# Side-chain changes in a minibinder against Theileria LSm1

The target is the U6 snRNA-associated Sm-like protein LSm1 from Theileria. Its site consists of β-strands bordered by helices and loops, and presents aromatic and aliphatic side chains alongside charged ones. The binder is a 68-residue minibinder. All structures and binding outcomes described here are computed, not measured.

Target sequence: MSPESDLDPTPHWICSLEDELGSLIWVTLRDDTFYVGLFKSFDQFGNIVITDAVKKIILNNKRSFSDIYCGYTVIRGESISYFCAIDVILYLNLFNYESLVDRSWVNKLYNMAKVRGINYGSMKFDVVLNYIPIEEALRLEKLENESKGYTKLSIDDIIANE

Starting binder sequence: SKEEVIKKLEELLEKGKVGFLATSEDGKAALVAINISDDDSEEEKKAYKKLLKEFGKKFNVKIYLFNQ

Here is the predicted structure of the unmutated complex.
């Protein structure tokens, strides 16, 4: 096996993604969508595979969120703006799933935290986001997006004048 | 400094450019989502990416930027 041939197929920054395999990752796409899931694999073009992936719907003004379960998800590298690994305990302290009926993937996250031996509740956040039903979240997101698109400049004018 | 980074992110949160921002009460941990939109100018995108990298440095979070 030649060291020279091993270095040529994969760009330097893509090689460092290997350090994050198996981690819970946050992925921000160029179209301002967000995914969370378990980092399964990547290729030399930066395409990634995540498992137990959810698309995050975050409602800033309501301190609320919901998830769209996507499962096994391939994301093309060209669609990704950035990603980072998230500490599972940090994630579960920020995203409050108490109102959600049991789901296998959420239980996986709690089990991952338990296996890692991390003490729950050692971190407290100023802002905690509470799960709401997906139908409610989608309706609120649509209204928020229509307001942003319709009144991008006029919302700023209205707020400044009020 | 961590405080300067958080202050800037809070300003962006009010403008809707940051999707959410959470900090621990002891100030040692934080989580942020920054919306880097195709509609942003190239100068703005560069500034947001720089801020995100600075956040990662201050909070020991490795950020992987995919735009080459």

Each variant is made from, and compared with, the best design so far.

## K62V

Predicted binding after K62V deteriorates sharply. The binder's K62 lies in a loop and only grazes the target's D19, F83 and C84, yet with valine the binder cannot be placed reliably. Losing a positive charge near the target's D19 may contribute, but such light contacts do not explain so large a loss.

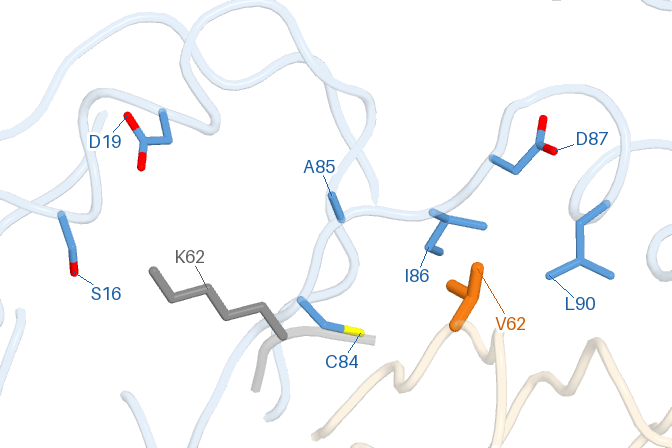
K62V laid onto the earlier design's pose, with the old side chain in gray, the new in orange and target residues, including D19 and C84, in blue. Only one of the repeated predictions is pictured each time, with dashes for its possible hydrogen bonds; only those that persist from model to model count as bonds in the text.

## A22S

Modelled affinity after A22S is essentially unchanged. In the binder's first strand, alanine rests against the target's L94 and F125, whereas serine hydrogen-bonds to the target's D126 and the backbone of V127. The polar contacts appear only to compensate for the hydrophobic ones, and alanine stays.

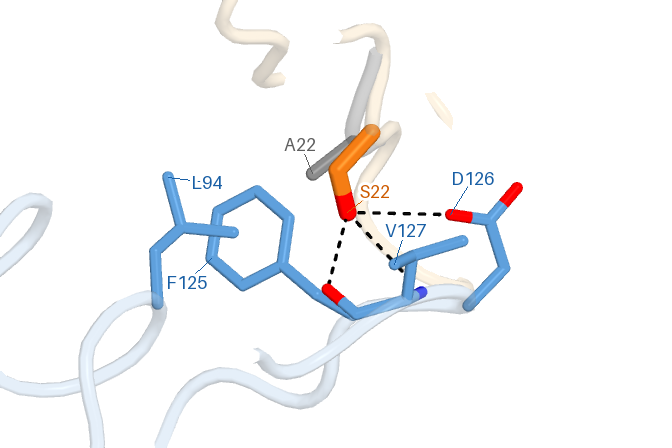
A22S with the target's L94, F125, D126 and V127.

## S24T/A29Y

For S24T/A29Y, the computed result is a gain in binding over the best design so far. Both positions lie in a binder loop. Threonine packs against the target's M123, K124 and F125, where serine only brushes the latter two. Tyrosine keeps alanine's contact with the target's M123 and adds L90, while the binder's L31 gains the target's L90 and F125. Fuller packing probably helps, though neither change can be credited alone. Both are carried forward.

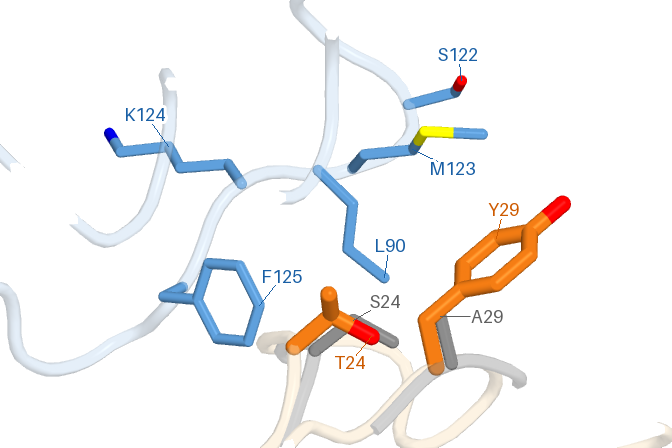
S24T/A29Y with the target's L90, M123, K124 and F125.

## A33V

A33V, in the binder's second strand, is predicted to disfavor binding. Both side chains meet the target's W26 and F34. Elsewhere, the binder's L31 loses the target's L90, and the binder's F20 gains the target's L129. Valine may be too bulky against the two rings, shifting the neighboring packing. It is not kept.

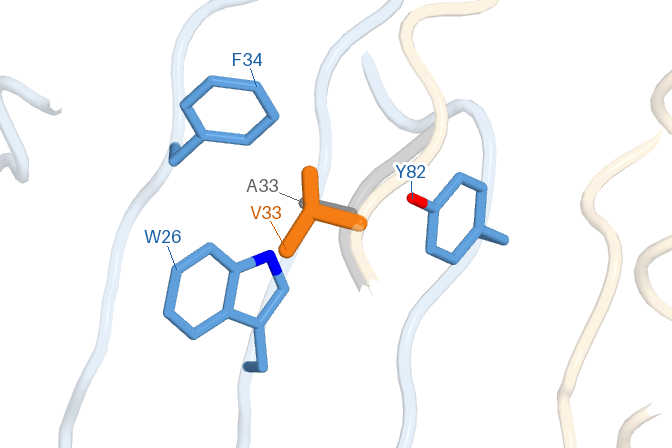
A33V with the target's W26, F34 and Y82.

## F20V/T23V

Predicted binding after F20V/T23V improves. In the binder's first strand, V20 retains phenylalanine's contacts with the target's W26, I58 and L94 but gives up F95. At position 23, a glancing contact becomes packing against the target's F125 and a backbone hydrogen bond with its K124. The binder's Y29 also reaches the target's D87 and R116. Valine favors strand geometry, so the pair may seat this segment better. Both changes are retained.

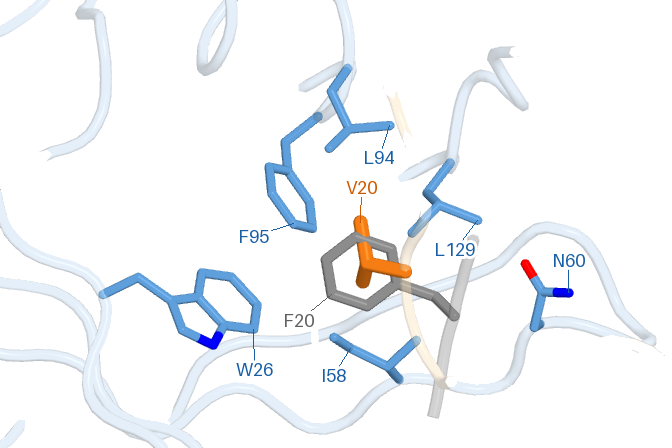
F20V with the target's W26, I58, L94 and F95.

## G19A

Expected affinity after G19A is higher. Glycine in the binder's first strand scarcely reaches the target's I58 and N60, while alanine sits against the target's F34 and I58. The methyl group plausibly fills a small hydrophobic gap and restrains the backbone. Although the binder's V20 loses the target's W26, and its Y29 the hydrogen bond to the target's R116, this becomes the best design so far.

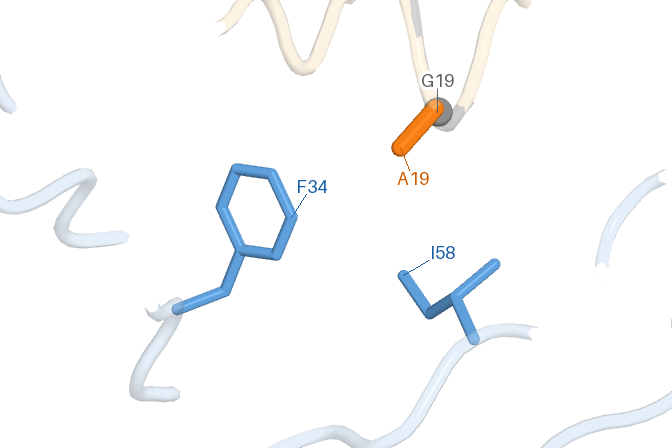
G19A with the target's F34 and I58.

## E25D/V32P

For E25D/V32P, the computed result is a loss of binding. Aspartate preserves the binder loop's contacts with the target's K124 but puts negative charge near the target's D126. Proline, which has no amide hydrogen, loses the backbone hydrogen bond from second-strand position 32 to the target's Y82. Either could be responsible, and neither is kept.

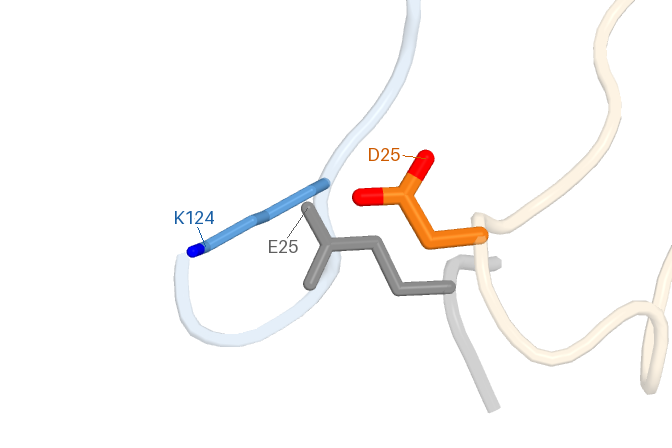
E25D with the target's K124.

## K58L

K58L, in the binder's second helix, has a neutral influence on predicted binding. Neither lysine nor leucine makes a lasting contact with the target, which probably explains why the charge is dispensable. Lysine stays.

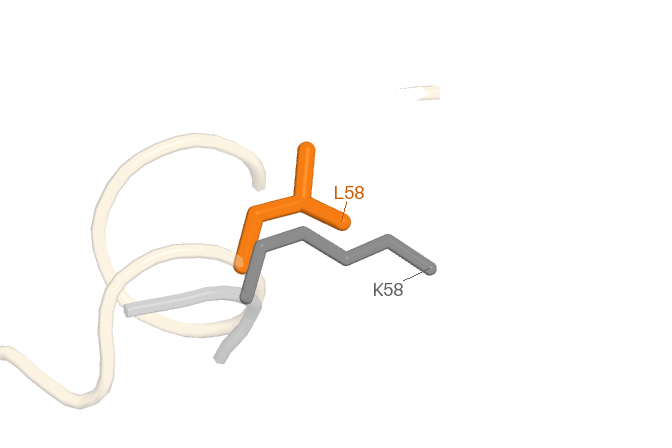
K58L, with no target residue close enough to be drawn.

## Y29F/Y64R

Modelled binding after Y29F/Y64R remains comparable. At binder loop position 29, phenylalanine keeps the target's D87 but loses L90 and M123. At loop position 64, arginine replaces tyrosine's hydrogen bond to the target's E20 with a salt bridge, while preserving packing against the target's S16, L17 and F83 and backbone pairing with F83. The binder's K62 loses its salt bridge to the target's D19. Gains and losses may cancel, and the pair is set aside.

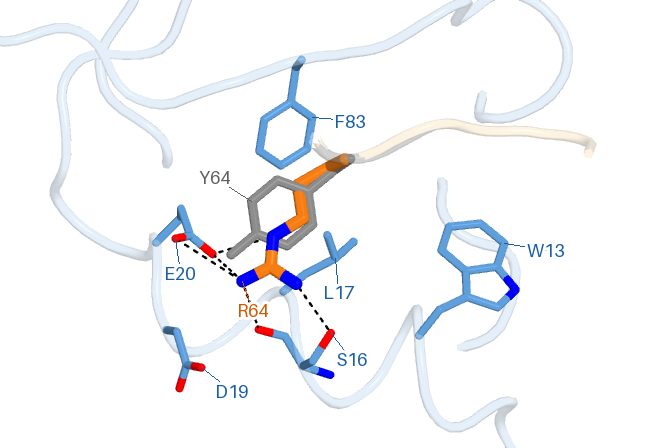
Y64R with the target's S16, L17, E20 and F83.

## Y29N/N67D

Predicted affinity after Y29N/N67D is about the same. The binder's N29 still meets the target's D87 and L90, though not M123, suggesting that a ring is not essential here. At loop position 67, previously without a stable contact, aspartate grazes the target's R30, which loses its salt bridge to the binder's D38. Neither change is adopted.

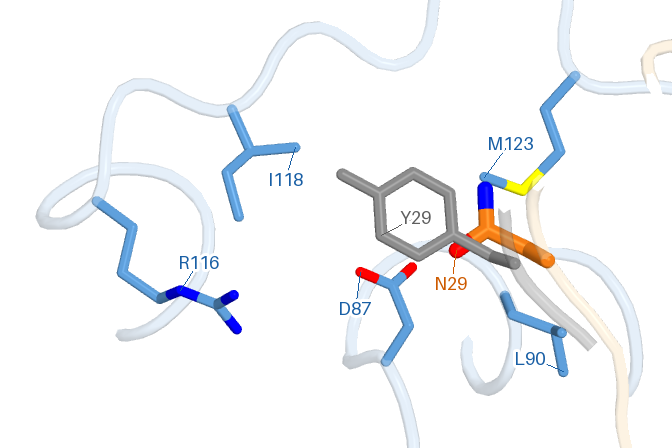
Y29N with the target's D87, L90 and M123.

## Q68R

For Q68R, computed binding is on a par with the best design so far. The binder's terminal glutamine has no persistent partner, whereas arginine lies against the target's E78. A contact at a presumably mobile chain end may be worth little, and glutamine stays.

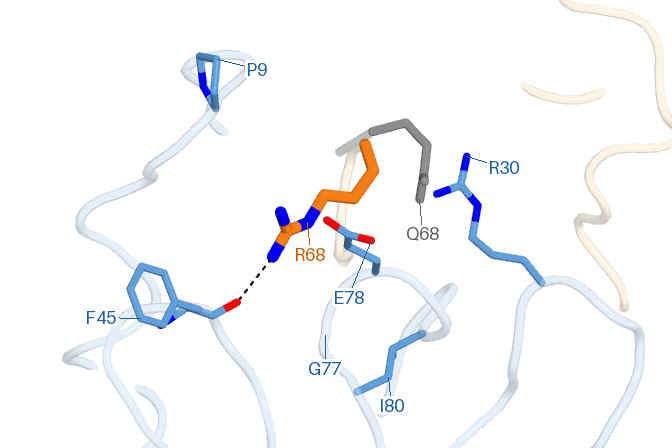
Q68R with the target's R30, G77, E78 and I80.

## Y29F/L65A

Y29F/L65A, in the binder's loops, is expected to disfavor binding. Phenylalanine keeps the target's D87 and L90 and exchanges M123 for Y120. Leucine lightly touches the target's W13, S81 and Y82, and alanine no longer reaches W13. Since Y29F is tolerated alongside Y64R, L65A is the likelier cause. The pair is dropped.

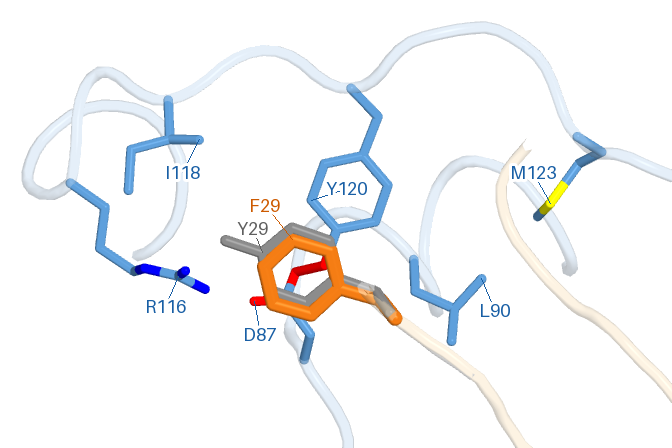
Y29F with the target's D87, L90, Y120 and M123.

## L65A

Predicted binding after L65A alone deteriorates, so this change could account for the preceding loss. Beyond the faint contact with the target's W13, the binder loses the salt bridge from its K62 to the target's D19 and the packing of its I63 against the target's C84. The binder's E10 also nears the like-charged target residue D126. Leucine, which stays, may hold the surrounding loop in position.

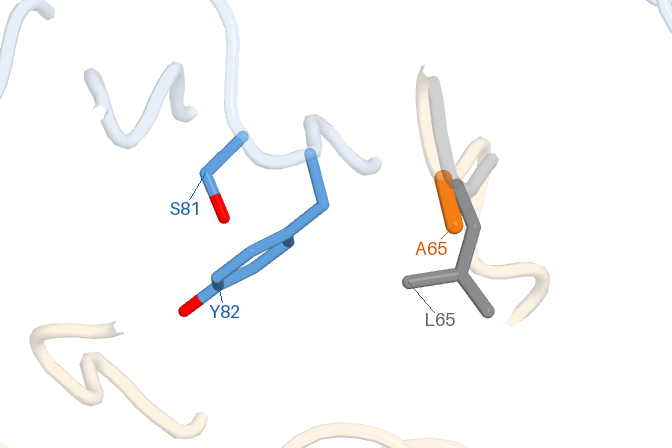
L65A with the target's S81 and Y82.

## T24S/A33V

Modelled affinity after T24S/A33V is reduced. Serine keeps threonine's contact with the target's F125 but loses M123. Valine again meets the target's W26 and F34, while the binder's A19, L31 and V32 lose contacts with the target's I58, W26 and Y82, respectively. This fits crowding at position 33. Because A33V is unfavorable alone, the effect of T24S is unresolved. Neither is kept.

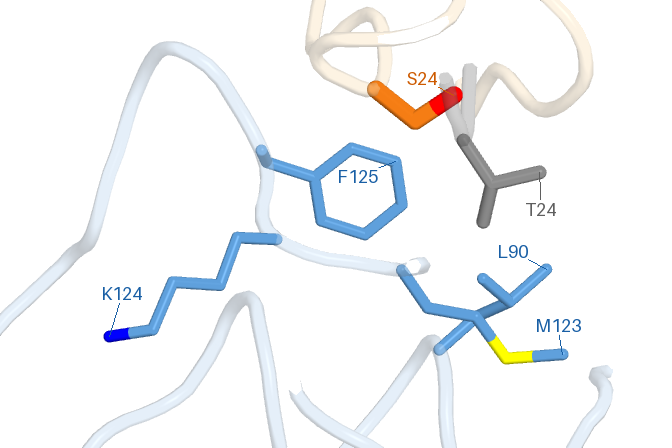
T24S with the target's M123, K124 and F125.

## L13M/F66D

For L13M/F66D, the computed result is weaker binding. Position 13, in the binder's first helix, only brushes the target's N60 with either side chain. The binder's loop residue F66 nestles among the target's W13, G46, G77, I80 and F83 and pairs with the backbone of S81. Aspartate trades all of this for a salt bridge to the target's R30. Vacating this largely hydrophobic pocket is the probable cost, and the pair is discarded.

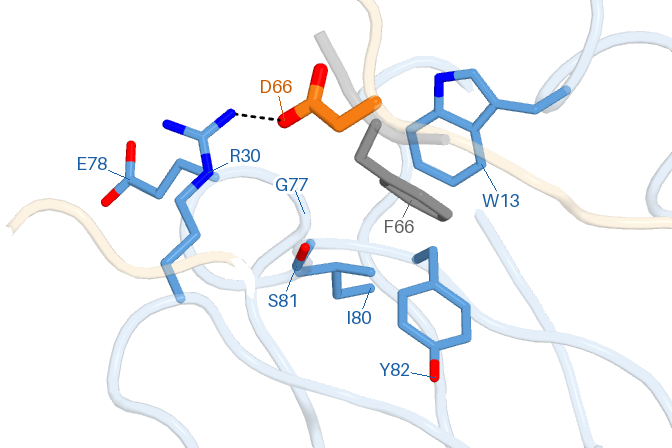
F66D with the target's W13, R30, I80 and S81.

## A19V/I36N

A19V/I36N is predicted to disfavor binding. Like alanine, valine contacts the target's F34 and I58, but the binder's neighboring V20 loses I58. At binder loop position 36, asparagine replaces faint contacts with hydrogen bonds to the target's L29 and D32 and packing against its R30, while the binder's I34 stops packing against the target's Y82. The new bonds may not repay the disturbed packing. The two effects cannot be separated, and neither change is kept.

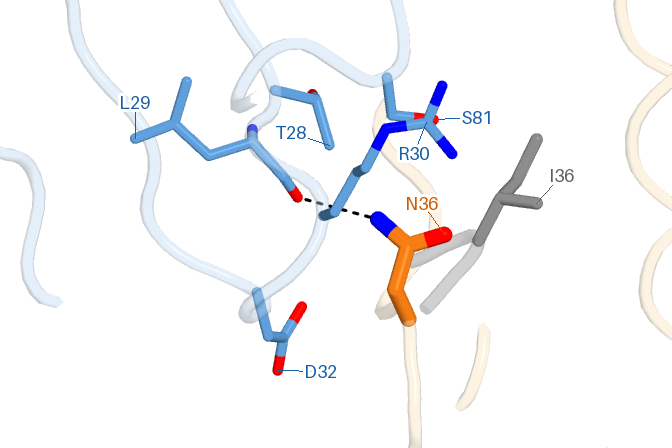
I36N with the target's L29, R30 and D32.

## I34N/I36Y

Expected binding after I34N/I36Y deteriorates severely. The binder's I34, in the second strand, packs against the target's Y82 and hydrogen-bonds to it through the backbone, while the binder's I36 skims the target's R30 and S81. The variant has no dependable bound arrangement, so lost hydrophobic packing at 34 and excess bulk at 36 are only possible explanations. Both isoleucines stay.

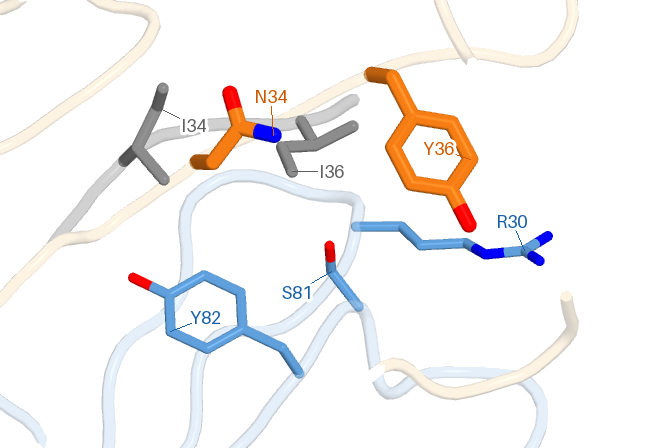
I34N/I36Y with the target's R30, S81 and Y82.

## K62R/F66S

Predicted affinity after K62R/F66S is lower. Arginine extends lysine's salt bridge with the target's D19 to include E20. Serine keeps the backbone hydrogen bond with the target's S81 but loses phenylalanine's packing in the pocket. As with F66D, removing the ring is the likely cause, though neither variant isolates it. The pair is not adopted.

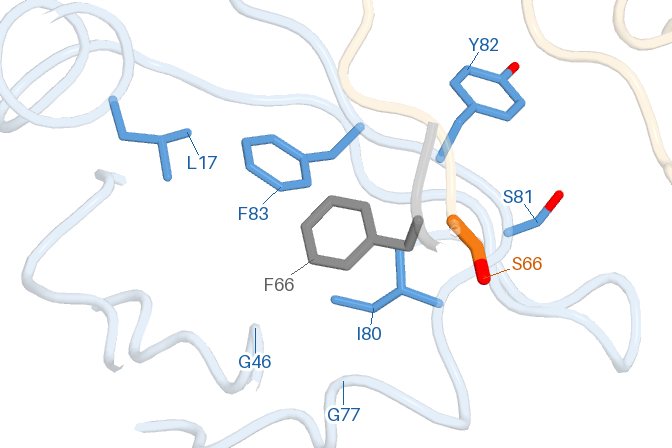
F66S with the target's G46, G77, I80, S81 and F83.

## The design carrying G19A/F20V/T23V/S24T/A29Y

The best design overall carries G19A/F20V/T23V/S24T/A29Y. It is predicted to bind far better than the starting design, and its interface is modelled with confidence.

Final binder sequence: SKEEVIKKLEELLEKGKVAVLAVTEDGKYALVAINISDDDSEEEKKAYKKLLKEFGKKFNVKIYLFNQ

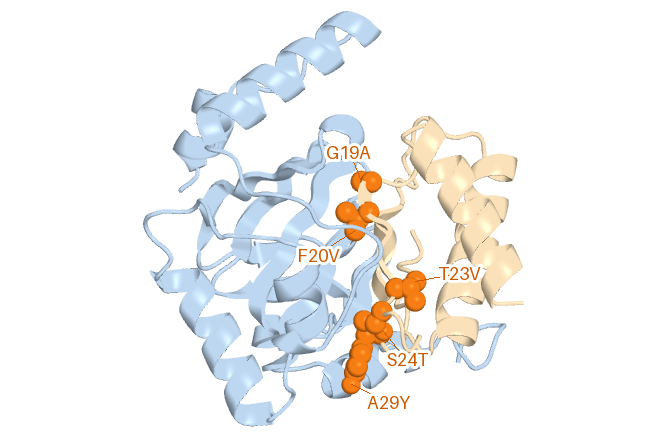
The whole final complex, with the target in pale blue, the binder in pale orange and the side chains that differ from the start as orange spheres.

## What the target wants from a binder

The predictions favor compact hydrophobic side chains against the target's W26, F34, I58 and L94, supplied by the binder's A19, V20, A22 and A33 with support from L31. Alanine outperforms glycine at 19 and valine at 33. Along the target's M123 to F125 loop, they favor the binder's V23 and T24, each introduced with a partner change, and backbone pairing from its E25. Binder position 29, facing the target's D87 and L90, appears more permissive, accepting tyrosine, phenylalanine or asparagine.

Around the target's strand from S81 to C84, the predictions favor keeping the binder's V32 and I34 against the target's Y82, an aromatic F66 in the hydrophobic pocket, and the adjacent L65 despite its light contacts. Near the target's acidic D19 and E20, they favor a positive residue at binder position 62 and a long hydrogen-bond donor, tyrosine or arginine, at 64.

The predictions argue against valine at binder positions 33 and 62 and against shortening L65. Less directly, paired changes argue against proline at 32, valine at 19 and small polar residues at 34 or 66. New hydrogen bonds or salt bridges are not expected to rescue a design that gives up this hydrophobic packing.